Side-chain changes in a minibinder against a Turicibacter Orf3-like protein

The target was a plasmid pRiA4b Orf3-like domain-containing protein from Turicibacter, possibly just one domain of it. Its site combined loops rich in acidic residues with helices presenting both aromatic and acidic side chains.

Target sequence: MKFYQLKIELQGLNVWRRVVVPEDITFYELKQVVDASFGWSSYHEYELAIKENLVFVDRAEEKNTSYSCLPYEYKESRTSNVFDYVKSRQVIQYLYDFGDEWLHKIKVEKVYKDIINEEFFCLEGEGICPPEDCGGVGGYLYALEVLSNPEDDEYEHMIEWLGIDDVSELQVDFDKDEVNKYLKRMKQLRELRKR

Starting binder, 92 residues: MSRRELREEIREALRELKELVERHRERLNEYERKGREGNPRAYMISYYARKAYGIQREALRYLEVYGNLEVAEEFLRKYTQAMRYVKRKLRR

The two are predicted to dock like this:
Amino acid sequence: MKFYQLKIELQGLNVWRRVVVPEDITFYELKQVVDASFGWSSYHEYELAIKENLVFVDRAEEKNTSYSCLPYEYKESRTSNVFDYVKSRQVIQYLYDFGDEWLHKIKVEKVYKDIINEEFFCLEGEGICPPEDCGGVGGYLYALEVLSNPEDDEYEHMIEWLGIDDVSELQVDFDKDEVNKYLKRMKQLRELRKR
Amino acid sequence: MSRRELREEIREALRELKELVERHRERLNEYERKGREGNPRAYMISYYARKAYGIQREALRYLEVYGNLEVAEEFLRKYTQAMRYVKRKLRR
């Protein structure tokens, strides 16, 4: 079985992760890998796109019916294998949270033909992932500015909205071991679904 | 809270949001324009208004499609926070 090394880059910030996934991964499983790698809750809506107009979502048939006038073809993320559609050098775009618009670019870096002990694992990464619901890249940068000054008239609101006690809770850097704990759980759940 | 009670609260919140947006349409459009022009405070006001619509749709999805009342309740709680902020900014 082949394994793919992917680089996942959060657009607008210097935040990225490098992961390894099996060749038979679905688009839904890929989104779960990205969410685990960045610490996203997975509760917001999402889409993955390739080739401008091919889009992978939940409940694709419903989307194709509701948006039939748009130049997009929607496919079911849970039953579509990533590498049946993605060839070398193609970029996969992952949009998480249509309100915050967290856009990720995913690229294949390397293919392994050997069996690896771990099917899902993070090799490395860089950068602090923004908190959920902070307003996208612009909102995140604004939040950091507000929270750097307790005298800012938006300070108390930002604390309450983000559910934090102070700015230090937004300074928790990338932790590979924590990411790999979540990816190991995904591997275990995947094996249960297979048998 | 029961599934029926939660559904009614989410739908009432949506009605409330629609009324607020209609009442303040011109001011909210101005915030969105200023936000696109680079004003971060205006951006956040327009963001919270848009987020409230998104949160309601996601709350209904978790309630009606996924059957996860805890997540739906959490989205409703977040909606309440967003709306409180927007209402405060729309007062003089």

On the target, Asp97, Asp100 and Asp133 formed an acidic cluster near Trp161. The loop holding Tyr43, His44 and Glu45 made up one flank, and Tyr142, Glu154, His157 and Glu160 made up the other. The binder met this surface with its second and third helices.

All structures and binding outcomes here were computed, and none was measured at the bench. Each design was made from the best one so far, called the reference, and compared with it. The starting binder was the first reference.

Design 1 combined Y48F and Y62S in helix 2. Put simply, the pair was predicted to make the binder stick less tightly. Phe48 still lay against target His157 and Trp161 but lacked the hydroxyl that had hydrogen-bonded to His157. Ser62 lost the tyrosine's packing and backbone hydrogen bond with target Tyr43. Either loss could have mattered, and a new salt bridge from binder Lys78 to target Asp133 apparently did not compensate.

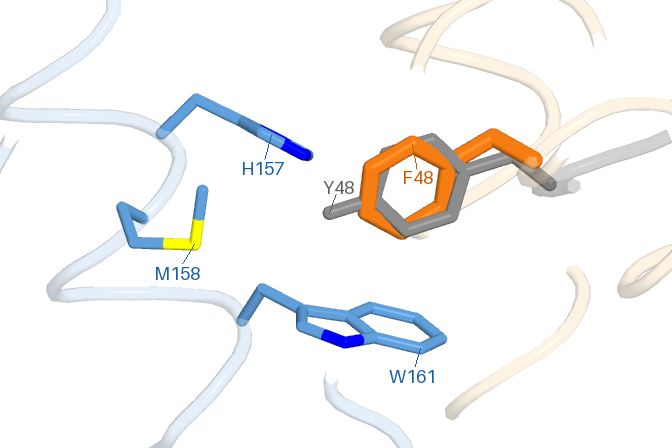
Y48F beside target His157, Met158 and Trp161, with the old side chain gray, the new one orange and the target's residues blue. Dashes in these pictures mark polar contacts in a single prediction; some don't hold up in repeat predictions, and the text doesn't count them.

With F75L in helix 3, design 2, the modelled association seemed to hold. Phe75 had rested on target Tyr43 and His44, whereas leucine reached only Tyr43. The ring's contact with His44 therefore looked dispensable, but with no gain the change was not kept.

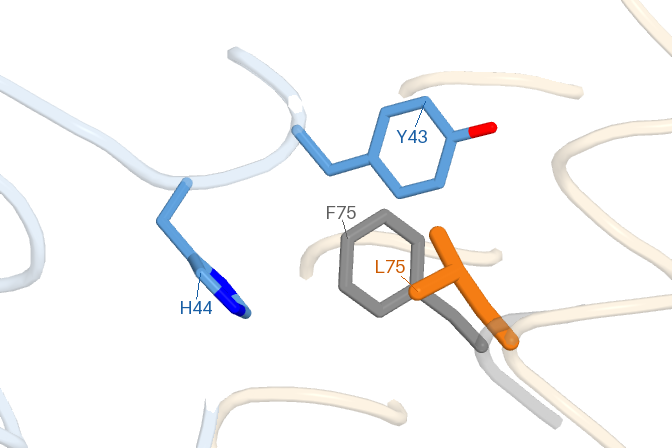
F75L beside target Tyr43 and His44.

Carrying Y48L, design 3 was greatly impaired in predicted binding relative to the reference. Leucine stayed against target Trp161 but neither touched nor hydrogen-bonded to His157. Elsewhere, binder Glu58 lost its hydrogen bond to target His44, and binder Lys78 its bond to the Trp161 backbone. A branched aliphatic side chain seemed a poor substitute for a flat, polar ring.

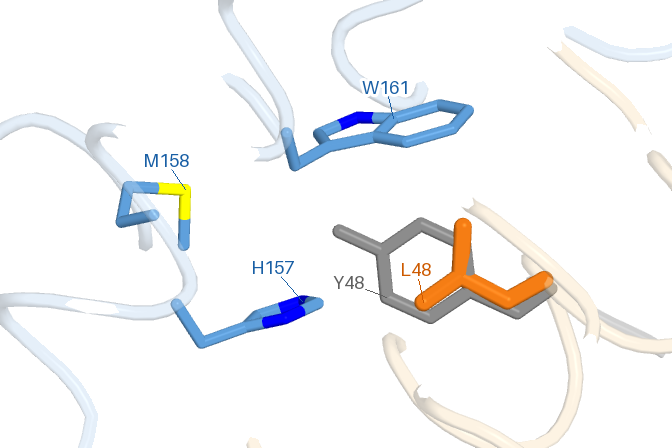
Y48L with target His157, Met158 and Trp161.

Design 4 introduced V65I in helix 2 and was predicted to stick about as tightly as before. Valine had leaned on target Arg59, while the larger isoleucine only grazed it. That peripheral contact appeared to matter little, and valine was retained.

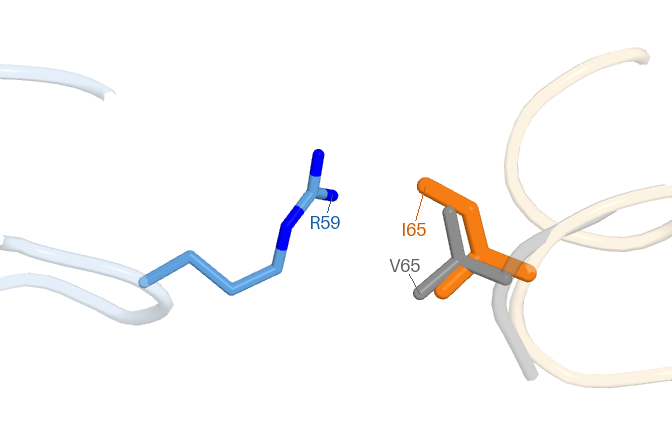
V65I next to target Arg59.

With K78Y and A82W in helix 3, design 5, the computed association deteriorated sharply. Binder Lys78 and Ala82 had both sat against target Trp161, and the lysine had also hydrogen-bonded to its backbone. The variant could not be placed reliably on the target, so its contacts were unknown. Crowding by the bulky new rings was one plausible cause.

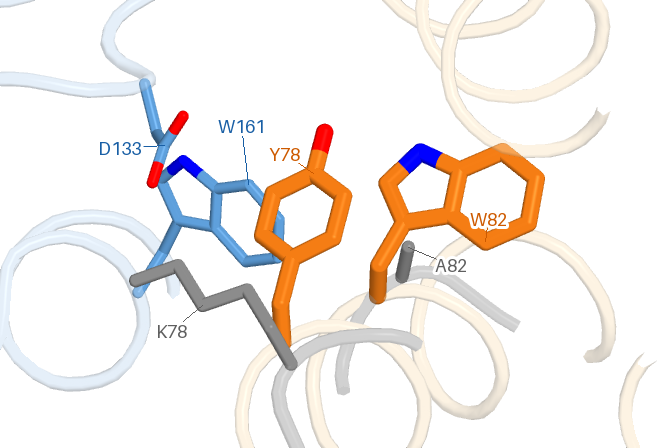
K78Y and A82W laid onto the earlier design's pose, with target Asp133 and Trp161.

Carrying K78M alone, design 6 was expected to bind far more weakly than the reference. Methionine preserved the packing against target Asp133 and Trp161, but the hydrogen bond to the Trp161 backbone disappeared. Because the side chains are similar in length, this pointed to the lysine's amino group, as a hydrogen-bond donor, a positive charge near Asp133, or both.

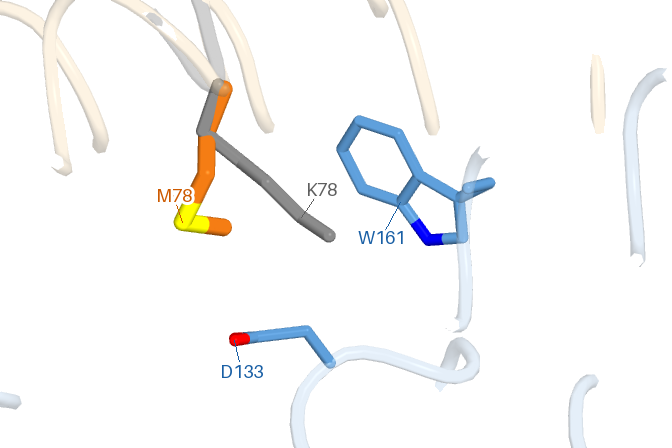
K78M with target Asp133 and Trp161.

In design 7, Y47E in helix 2 made the binder stick much less tightly in the prediction. Tyr47 had hydrogen-bonded to target Asp100 and the backbone of Asp133 and Gly135, while lying against Asp100, Cys134 and Gly135. No dependable bound arrangement emerged for the variant. Glutamate presumably gave up the ring's fit and brought negative charge toward an already acidic patch.

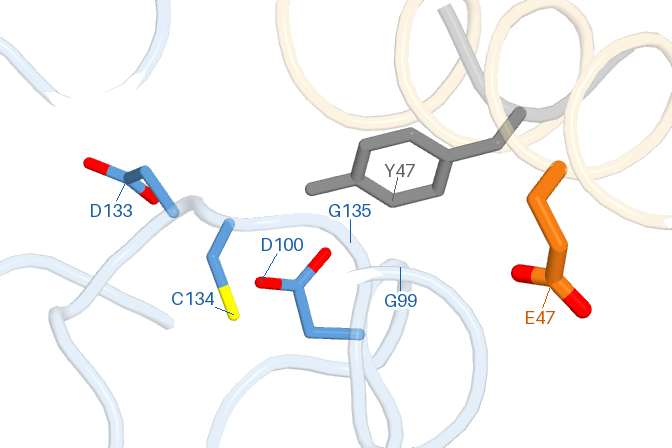
Y47E near target Asp100, Asp133, Cys134 and Gly135.

With Y47N and Q81N, design 8, the modelled association again fell steeply. Besides Tyr47, this removed Gln81 of binder helix 3, which had touched target Trp161 and hydrogen-bonded to the Glu160 backbone. The complex was too uncertain to read new contacts from. Asparagine may have been too short at either position, and the effects could not be separated.

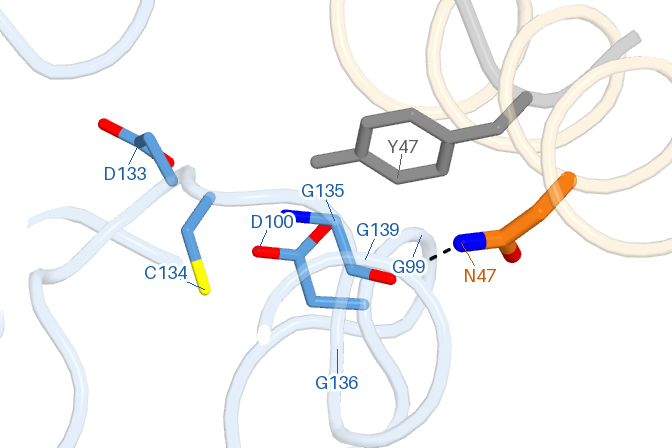
Y47N near target Asp100, Asp133, Cys134 and Gly135.

Carrying R84K and Y85F in helix 3, design 9 was impaired in predicted binding. Lys84 hardly reached target Glu160, with which arginine had formed a salt bridge. Phe85 stayed on target His157 but lost the hydrogen bond and packing with Glu154, which also exchanged a salt bridge with binder Arg41 for one with Arg88. Even these conservative changes, taken together, seemed to loosen the hold on this acidic helix.

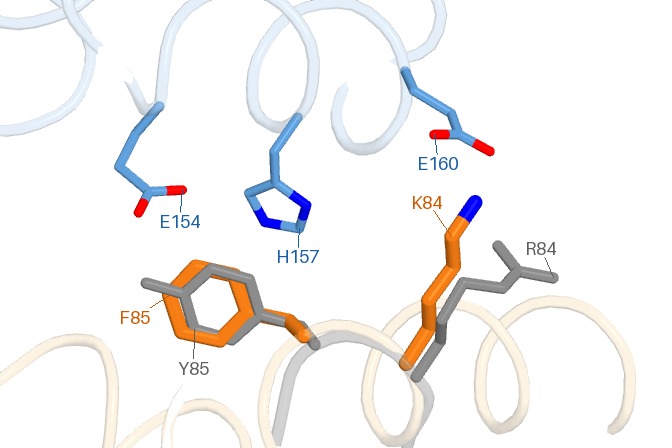
Y85F and R84K with target Glu154, His157 and Glu160.

Design 10 paired I55M in helix 2 with K78I and was predicted to stick far less tightly. Ile55 had only brushed target Trp161, and Met55 settled against target His44. Ile78 kept contact with Trp161 but lost the backbone hydrogen bond and the contact with Asp133. Binder Gln81 also lost its bond to target Glu160. The result agreed with K78M, although a cost from Met55 could not be excluded.

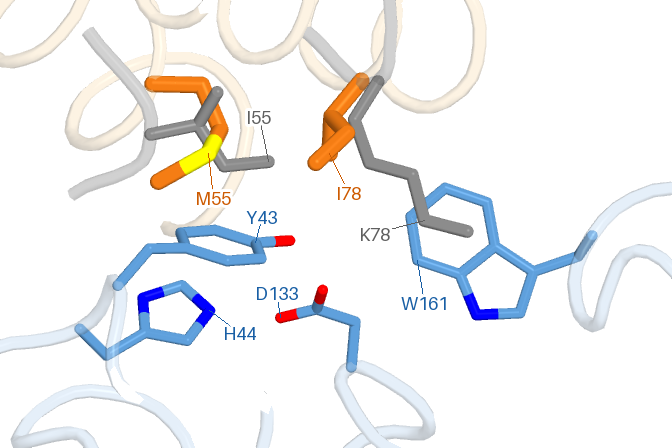
K78I and I55M with target Tyr43, His44, Asp133 and Trp161.

With E58A and Y62L in helix 2, design 11, the computed association worsened greatly. Glu58 had hydrogen-bonded to target His44 and the Glu45 backbone, and Tyr62 to the backbone of target Tyr43. Neither replacement kept a lasting contact. Any relief of the repulsion between Glu58 and Glu45 was apparently outweighed by the lost grip on this loop.

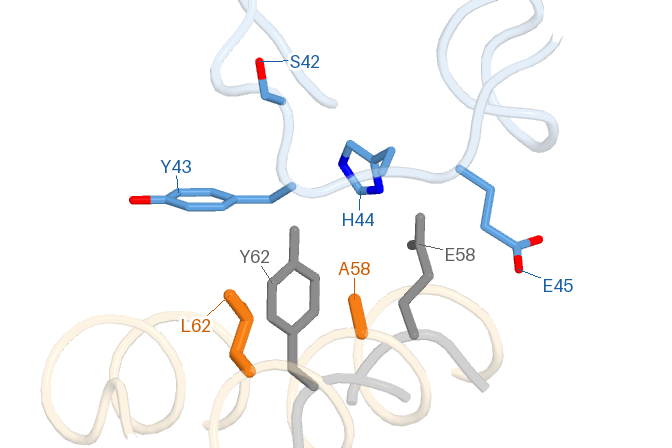
E58A and Y62L along target Ser42, Tyr43, His44 and Glu45.

Carrying Y48H, design 12 was improved in predicted binding and became the reference. Like tyrosine, histidine hydrogen-bonded to target His157 and lay against His157 and Trp161, a combination that neither phenylalanine nor leucine had offered. Binder Lys51 gained contact with Trp161, while Gln81 lost its bond to the target Glu160 backbone. The smaller polar ring may have fitted more comfortably, but the contacts did not clearly explain its advantage over tyrosine.

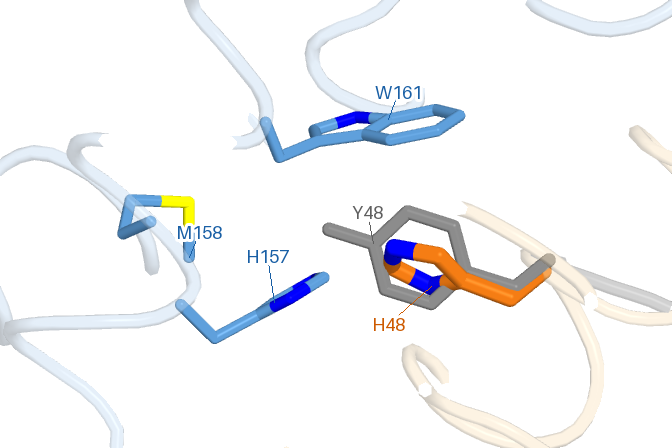
Y48H with target His157, Met158 and Trp161.

Design 13 added R57K and Y62R to helix 2 of this reference, and the pair was predicted to make it stick much less tightly. Lys57 did not maintain the arginine's salt bridge to target Glu45. Arg62 still touched target Tyr43, but its hydrogen bond moved to the Ser42 backbone, and binder Glu58 lost its bonds to His44 and Glu45. The loop seemed to need a particular geometry that extra positive charge could not replace.

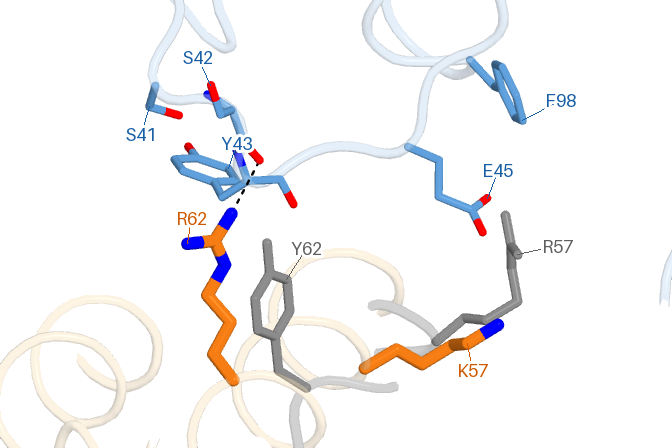
Y62R and R57K near target Ser42, Tyr43, Glu45 and Phe98.

With K51H in helix 2, design 14, the modelled association deteriorated severely. Lys51 had formed salt bridges with target Asp97, Asp100 and Asp133. Histidine kept the packing against Asp133 and Trp161 but none of the bridges. Being shorter and mostly neutral, it probably left the clustered negative charges without a partner.

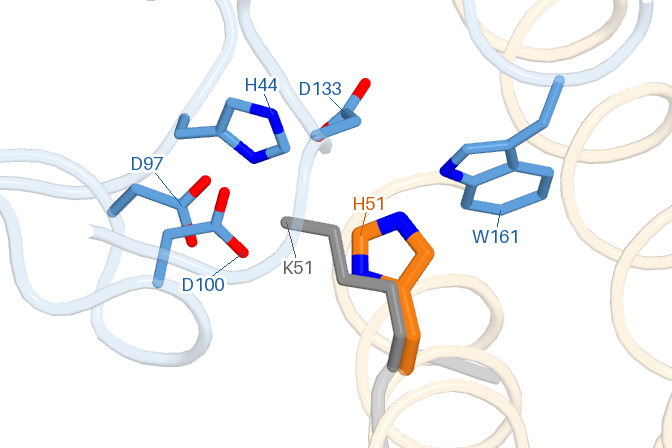
K51H among target Asp97, Asp100, Asp133 and Trp161.

Carrying E58G and A82G, design 15 fell far below the reference in computed binding. Gly58 let go of target His44 and Glu45, Gly82 scarcely met target Trp161, and binder Lys51 also slipped off that ring. Glycine tends to destabilize helices, which may have added to the cost. As in design 11, the effect of removing Glu58 was not isolated.

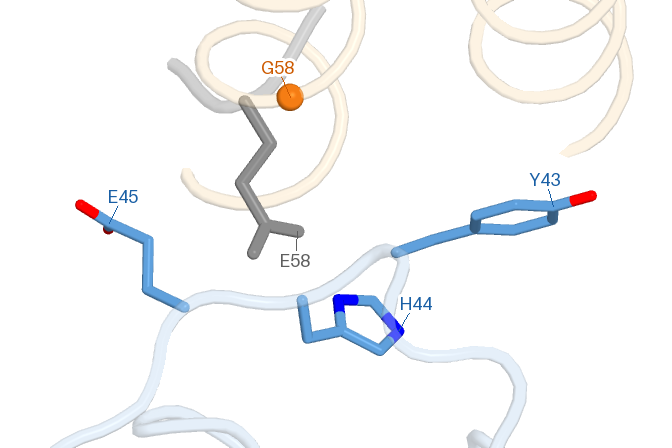
E58G beside target Tyr43, His44 and Glu45.

Design 16 brought in G54Q and Q81M, which together were predicted to make the binder stick more tightly. Where glycine in helix 2 had made no consistent contact, Gln54 hydrogen-bonded to target Asp97. Met81 lay against target Glu160 as well as Trp161, whereas glutamine had rested only on Trp161. Target Asp133 gained packing from binder Tyr47 and a salt bridge from Lys78, though binder Arg57 lost its bridge to Glu45. Either change could have supplied the benefit, and both joined Y48H in the new reference.

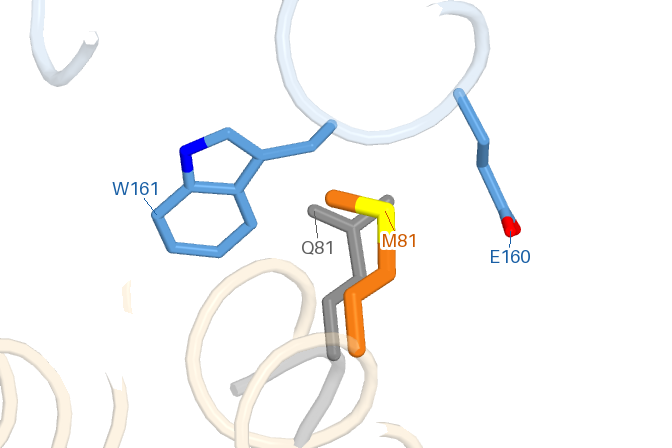
Q81M with target Glu160 and Trp161.

With K51G and A82V, design 17, the predicted association weakened drastically. Glycine gave up all of the lysine's contacts with the acidic cluster, and Val82, although larger than alanine, only skimmed target Trp161. Binder Met44 and Tyr47 now touched Trp161, while Arg41 lost its bonds to target Tyr142, Asp152 and Asp153, suggesting a shifted interface. Given K51H, the missing charge was a likely contributor.

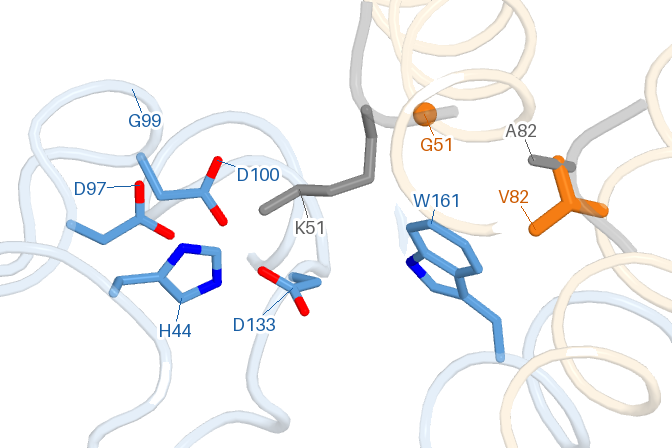
K51G and A82V among target Asp97, Asp100, Asp133 and Trp161.

Carrying P40M in helix 2, design 18 was essentially unchanged in predicted binding. Methionine kept the proline's contact with target Tyr142 and also reached Gly138. Extra packing at this edge seemed to add little, and the change was not carried forward.

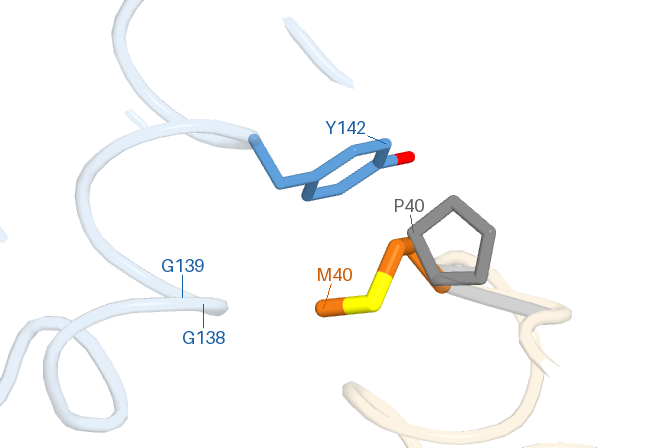
P40M near target Gly138, Gly139 and Tyr142.

The best overall was design 16, carrying Y48H, G54Q and Q81M. It was predicted to bind better than the starting binder, and its interface was modelled with confidence.

Final binder: MSRRELREEIREALRELKELVERHRERLNEYERKGREGNPRAYMISYHARKAYQIQREALRYLEVYGNLEVAEEFLRKYTMAMRYVKRKLRR

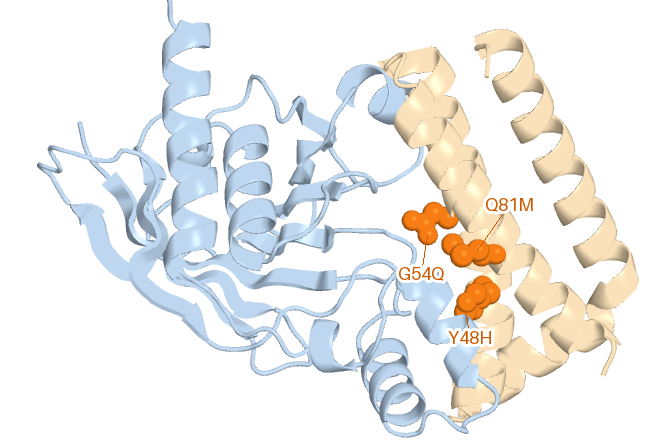
The whole final complex, with the target pale blue, the binder pale orange and the side chains that differ from the start as orange spheres.

The predictions favored a binder that met the target's acidic center with long, positively charged side chains and its neighboring surfaces with polar rings. Single changes gave the clearest support to binder Lys51 in the aspartate cluster, Lys78 beside target Asp133 and Trp161, and Tyr47 against Asp100 and the loop backbone. Binder position 48 did best with a ring able to hydrogen-bond to target His157, with histidine ahead of tyrosine.

Evidence from paired changes favored binder Gln54 together with Met81, keeping Glu58 and Tyr62 on the target's Tyr43 loop, and keeping Arg84 and Tyr85 by its acidic helix. Alanine remained the safest choice at binder position 82, though it was never varied alone. Positions 40, 65 and 75 accepted the hydrophobic replacements tried, without gain. The predictions argued against removing the charge of either central lysine, putting an acid at position 47, or trading a hydrogen-bonding side chain at the core of the site for one that offered packing alone.